Client: A methionine sits on the strand where my target, an integrase catalytic domain-containing protein, pairs with a 70-residue minibinder.

The target sequence is: MTTQLAFENKLSFKAGLKRVTDTTEVLYGIDQVKKARVHVVLDLYGRYALSYNISPTETAVSAIEVFKRAFKVEPDAHPLIHTDRGSAYCSMAFNDYLADQNCVHSMSHPGHPWENSPMERWWNDFKLIWLAKRSRPKTLTELEQSVKGAIKYFNTQRAYTSKNGLTAEKFRAQAA

The starting binder is: MDVDLEGIRITVEVDRARGRVTFRFRGDTYVARLPEGVRGPDSGATDAEVRAEAVAWAREVARAALEMAR

A model of the two together, with the target as the first chain:
């Protein structure tokens, strides 16, 4: 039985109310495999990807950057931002940044892994549907183009049964 | 500082120098800027006034979180 996060479900009723962020490791390179950290910010209403950032490591600076990009897309939003307790998200710099943007930052209890389920599903789709059907990017530039392509696909082209056959973009637009 | 919402403990901490409020509620940690009226050294608010506003804000967020749990 899937544990229901009523907290998460209620916030996902309206676009722009709650966002989540996380990072994942992605490989690139030709002969020597290199690693990058891909950051994504999701609006939980529709699991719509608002922004991304790619960095060599997971730091407060790189986590802040992905939100700077999200706020460029939606400058008037003051959502609840949910994360796990990764060191970048616990940092003073990250928390000060979000507070200055008039957001509430919530961090999951260590024993509540289910609170990040929408992000885990997005990462699974990204890795298993998008990356798995493509050869490994040869350069960081190719990785970035792949991430941009994936976000466009999952936001605007892929239809979801859970959204009554709508794309994330169209599903999110219903709340506008 | 511990307060109650519908029988659930809310632990509230204020960092006036940084203009931040932190509270724990049902295991999750919430961080935000202090409410606008008591924010920063120029506010003129007493420590008691700042704490009262921080508690009111924490209760409001926690109430919203409880509504989300239904």
């Amino acid at each position: 039985m899937t544990t229901q996060l009523a907290f998460e479900n209620k916030l996902s009723f309206k676009a722009g109310l709650k966002r989540v962020t996380d990072t994942t490791e992605v490989l690139y390179g030709i002969d020597q495999v290199k690693k990058a950290r891909v950051h994504v910010v999701l609006d939980l209403y529709g699991r719509y990807a608002l922004s991304y950032n790619i960095s060599p490591t997971e730091t407060a600076v790189s986590a802040i950057e992905v939100f700077k990009r999200a706020f460029k897309v939606e400058p008037d939003a003051h959502p609840l931002i949910h994360t796990d307790r990764g060191s970048a998200y616990c940092s003073m710099a990250f928390n000060d940044y979000l507070a200055d943007q008039n957001c509430v930052h919530s961090m999951s209890h260590p024993g509540h892994p289910w609170e990040n389920s929408p992000m885990e599903r997005w990462w699974n789709d990204f890795k298993l549907i998008w990356l798995a059907k493509r050869s490994r990017p040869k350069t960081l530039t190719e990785l970035e183009q792949s991430v941009k392509g994936a976000i466009k696909y999952f936001n605007t082209q892929r239809a979801y049964t859970s959204k009554n056959g709508l794309t994330a973009e169209k599903f999110r637009a219903q709340a506008a | 500082m511990d307060v109650d919402l519908e029988g659930i403990r809310i632990t509230v901490e204020v960092d006036r120098a940084r203009g931040r409020v932190t509270f724990r509620f049902r295991g999750d940690t919430y961080v935000a800027r202090l409410p606008e009226g008591v924010r920063g050294p120029d506010s003129g608010a007493t420590d008691a006034e700042v704490r009262a506003e921080a508690v009111a804000w924490a209760r409001e967020v926690a109430r919203a979180a409880l509504e989300m749990a239904r």

How do they meet?

Consultant: That methionine, target M107, and target H105 make backbone hydrogen bonds with binder T29 and V31. Nearby, binder arginines form salt bridges with target D96 and D100. All structures and binding outcomes here are computational estimates, and none has been measured.

Client: Round one combines the binder mutations R26W and V31F. R26 grazes target H112, while V31 also rests against target N95.

Consultant: Predicted affinity falls sharply, and no reliable pose emerges. The bulky phenylalanine may disturb strand pairing, but neither mutation can be blamed alone. The start remains the parent sequence, on which the next variant builds.

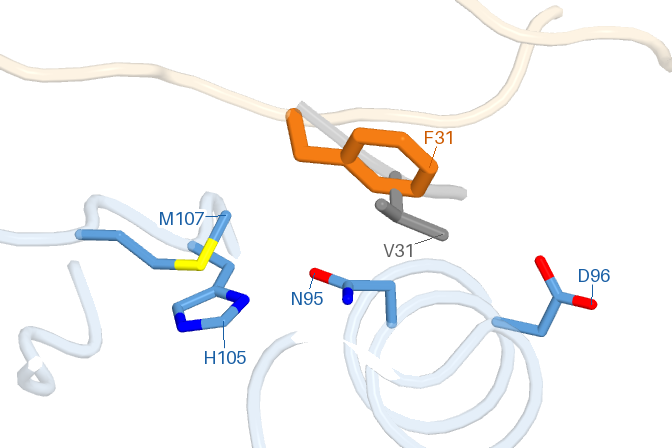
V31F is shown with the old side chain gray, the new one orange, and target N95, D96, H105 and M107 blue. The close-ups each come from a single predicted structure, whose polar contacts are dashed; the text follows the consensus of the predictions, so the two can differ.

Client: What about R33I? This strand arginine lies against target A99 and forms the salt bridge with target D100.

Consultant: It ranks far worse, with no dependable binding mode. Either the lost charge or isoleucine's branched shape could be responsible.

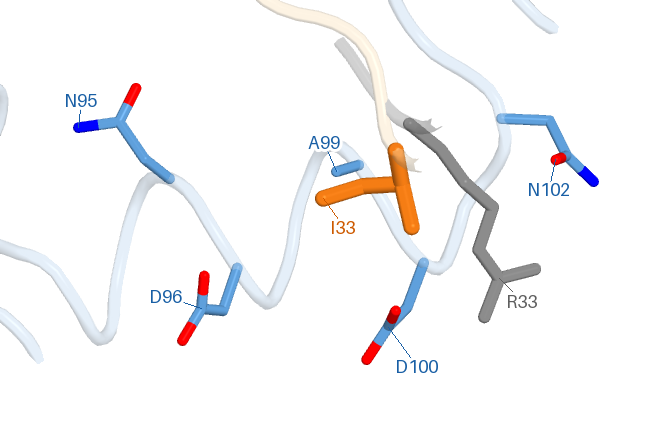
R33I is laid onto the parent's pose beside target A99, D100 and N102.

Client: R39Y changes a loop residue that only brushes target N102.

Consultant: This is predicted to be severely damaging, and the binder's placement becomes uncertain. So faint a contact doesn't explain the loss.

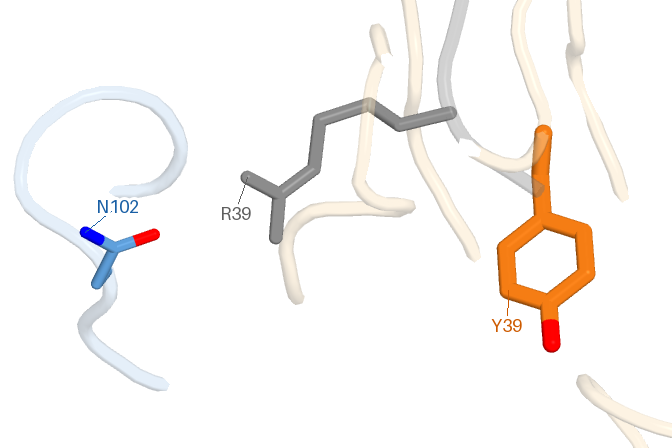
R39Y is overlaid on the parent's pose near target N102.

Client: And G27Q, at a loop glycine just within reach of target H109?

Consultant: Predicted affinity holds about level, so the parent sequence stays. In a shifted pose, Q27 pairs its backbone with target H109 and hydrogen bonds to target H112. However, binder D28 loses its bond to target H109, and binder T29 its packing on target M107. Gains and losses plausibly cancel.

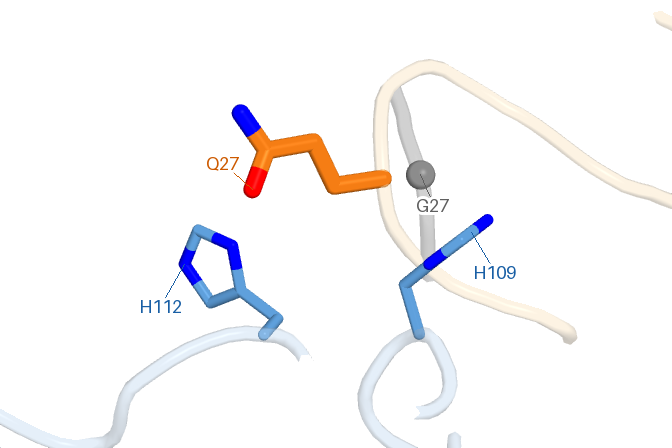
G27Q appears with target H109 and H112, the old binder laid onto the new pose.

Client: R33P returns to the arginine contacting target A99 and D100. How does it fare?

Consultant: The modelled interface improves, and this becomes the parent sequence. Proline keeps the contact with target A99, and binder V61 now meets target V104. Both isoleucine and proline give up the salt bridge, so shape probably separates them: proline's ring may hold the backbone in a suitable conformation.

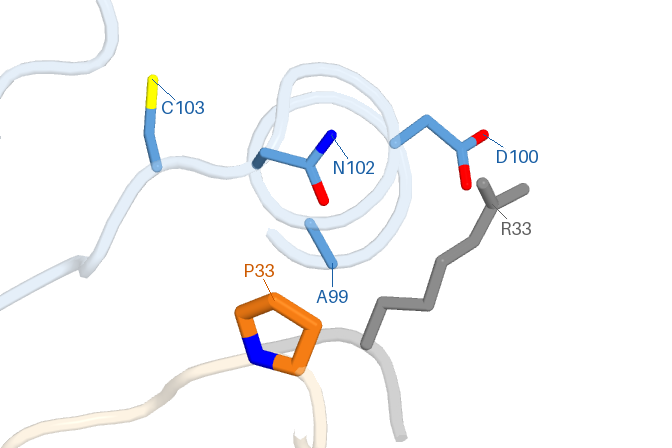
R33P is drawn with target A99, D100, N102 and C103.

Client: R18G removes a loop side chain that leans on target M92 and pairs with target D96.

Consultant: Predicted affinity falls steeply, leaving no trustworthy pose. Glycine offers neither packing nor charge and may loosen the loop, any of which could matter.

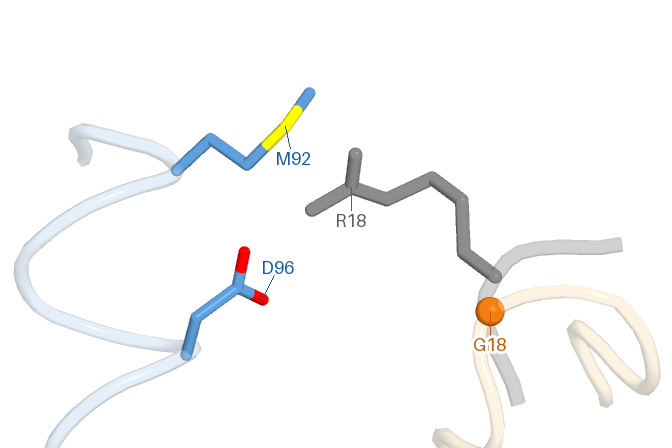
R18G is shown beside target M92 and D96.

Client: In the binder's helix, what does E60L do? The glutamate lies against target K10.

Consultant: It ranks worse. Leucine contacts target E8 instead, and a hydrophobic side chain probably suits this charged patch less than an acid near a lysine does.

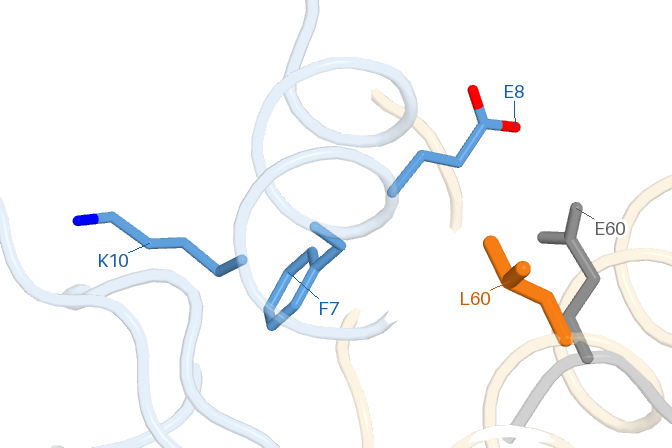
E60L appears with target F7, E8 and K10.

Client: D28Q replaces a strand aspartate close to another negative charge, target E115.

Consultant: The modelled interface deteriorates. Glutamine hydrogen bonds to target S106 and E115, but the pose moves: binder A64 gains target A15 while binder M68 loses target F13. That rearrangement may cost more than the new bonds return.

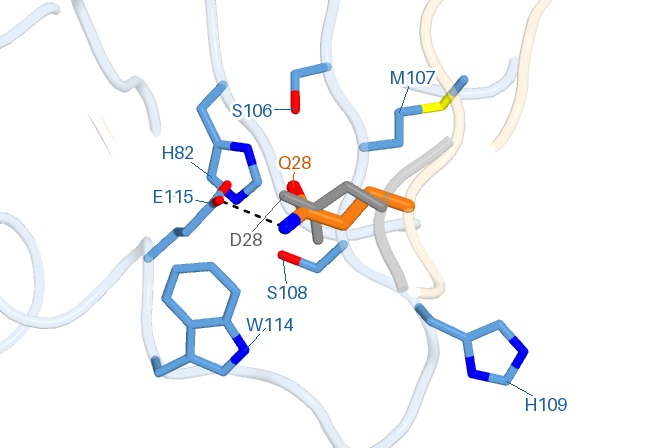
D28Q is shown among target S106, M107, H109 and E115.

Client: Round nine pairs R20L with E67D. R20, on a strand, has a salt bridge to target D96, and helical E67 skims target F13.

Consultant: Together they are predicted to be advantageous, and both enter the parent sequence. L20 only grazes target D96 and A99, and D67 has no lasting contact. Binder M68 gains target L80, while binder Y30 leaves target V104. This round alone cannot divide the credit.

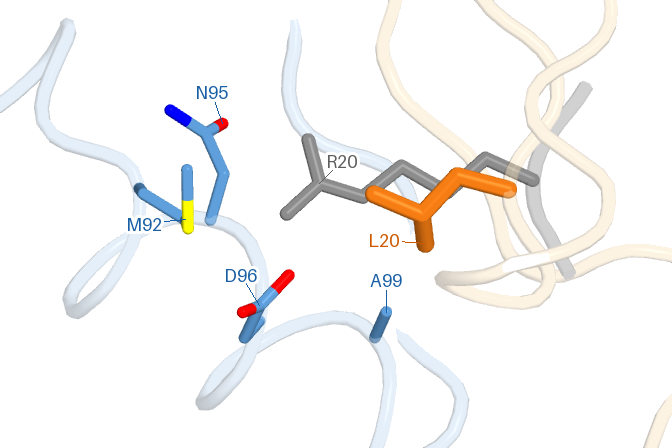
R20L is drawn near target M92, N95, D96 and A99.

Client: Then D67E restores the glutamate, where the aspartate has no stable target partner.

Consultant: The reversal is predicted to be tolerated, with little change, and the parent keeps D67. Glutamate finds no steady partner either. That points to R20L as the source of the previous gain, perhaps because it avoids crowding two arginines around target D96.

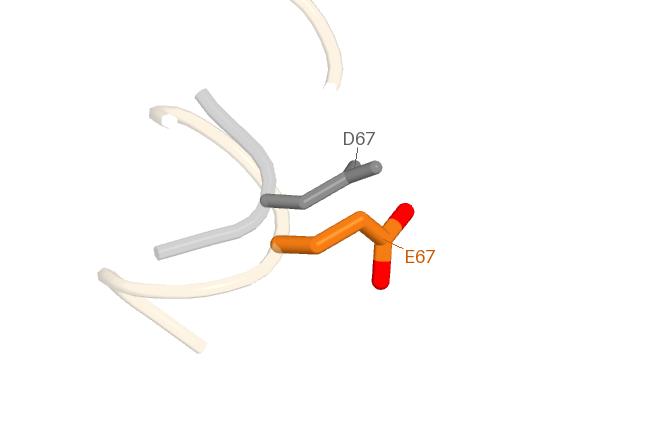
D67E is shown with no target residue close enough to draw.

Client: What of D28K? In this parent, the aspartate hydrogen bonds to the backbone of target H109 and still neighbors target E115.

Consultant: It ranks far worse, without a credible pose. Opposite charges might seem attractive here, but lysine and glutamine are both longer than aspartate, which suggests that size matters more.

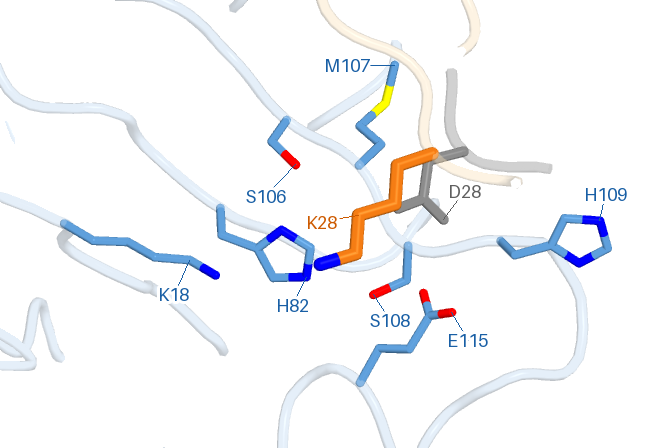
D28K appears among target K18, H82, H109 and E115.

Client: W57R swaps a helix tryptophan that initially touched target V104 but has no consistent contact in this parent.

Consultant: Predicted affinity rises, and the mutation is carried forward. R57 has no steady contact either, but the pose shifts and binder R39 forms a salt bridge with target D100. Binder D28 loses its bond to target H109, and binder A64 its contact with target F13. The benefit appears indirect.

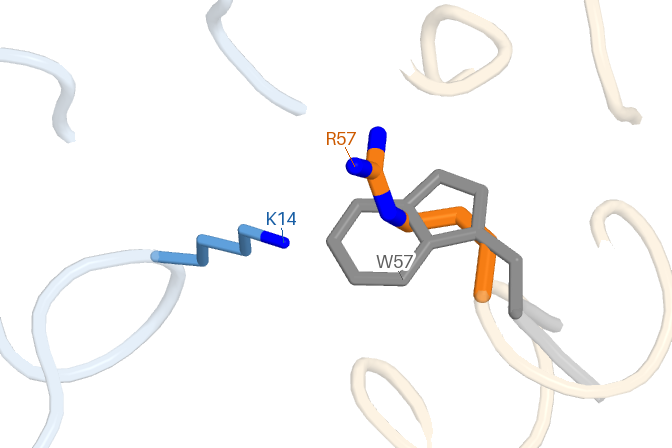
W57R is drawn with target K14.

Client: V61A trims the helix residue resting on target V104.

Consultant: The variant ranks worse. Alanine still reaches target V104, but presumably buries less of its hydrophobic surface.

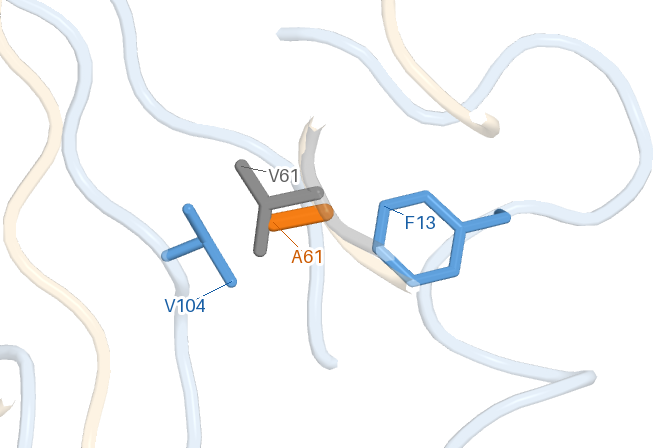
V61A is shown beside target F13 and V104.

Client: How about D28N with R39K? D28 now sits against target M107, while R39 contacts target A99 and D100.

Consultant: The modelled interface is about as good, and the parent sequence stands. As the pose shifts, N28 retains target M107 and hydrogen bonds to target E115, whereas K39 loses the salt bridge and scarcely reaches target A99. The effects may offset each other, or both may be small.

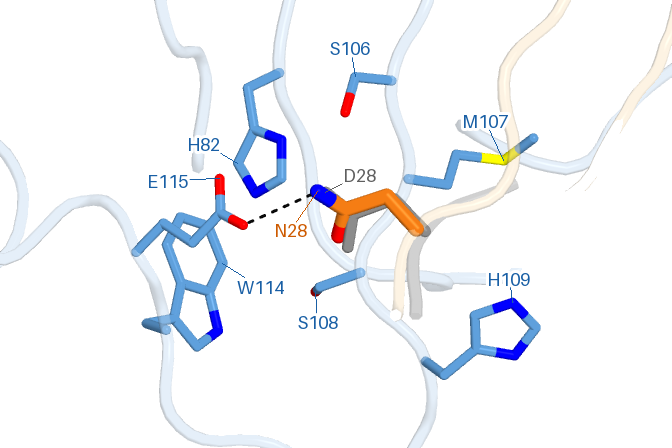
D28N appears with target S106, M107, H109 and E115.

Client: And A69E, at a helix position with no regular target contact?

Consultant: Predicted affinity is essentially unchanged, so alanine stays. Glutamate also makes no lasting contact, which likely explains the indifference.

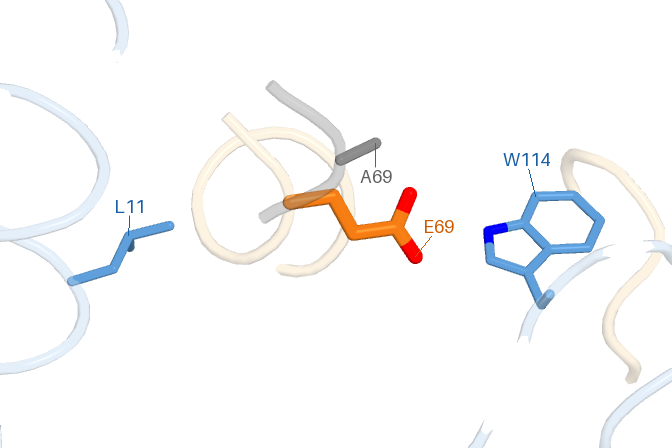
A69E is drawn with target L11 and W114.

Client: Which design comes out best overall?

Consultant: The parent sequence from round twelve, carrying R20L, R33P, W57R and E67D. It ranks far better than the start, and its interface is confidently predicted.

Its sequence is: MDVDLEGIRITVEVDRARGLVTFRFRGDTYVAPLPEGVRGPDSGATDAEVRAEAVARAREVARAALDMAR

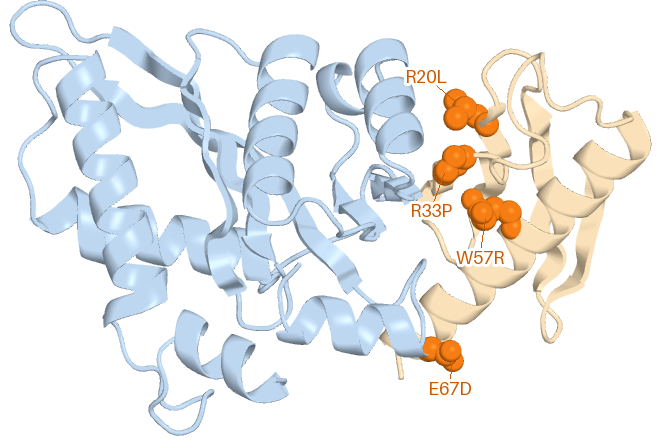
The final complex shows the target pale blue, the binder pale orange, and side chains differing from the start as orange spheres.

Client: So what does this target want from a binder?

Consultant: The predictions favor backbone pairing from binder G27, T29 and V31 to target H109, M107 and H105, with T29 also hydrogen bonding to target R85. Hydrophobic packing flanks this: binder Y30 and M68 meet target L80, and binder A32 and V61 cover target V104, with valine preferred to alanine at 61.

Along the target helix, they favor arginine at binder position 18 for target M92 and D96, a positive residue at 39 near target D100, proline at 33 against target A99, and probably leucine at 20. Arginine at binder 57 seems to help indirectly, and 28 is best kept short and polar.

In the binder, they disfavor glycine at 18, glutamine or lysine at 28, isoleucine at 33, tyrosine at 39, leucine at 60, and R26W combined with V31F. An extra hydrogen bond does not by itself raise predicted affinity, so judge each alongside what happens to the rest of the interface.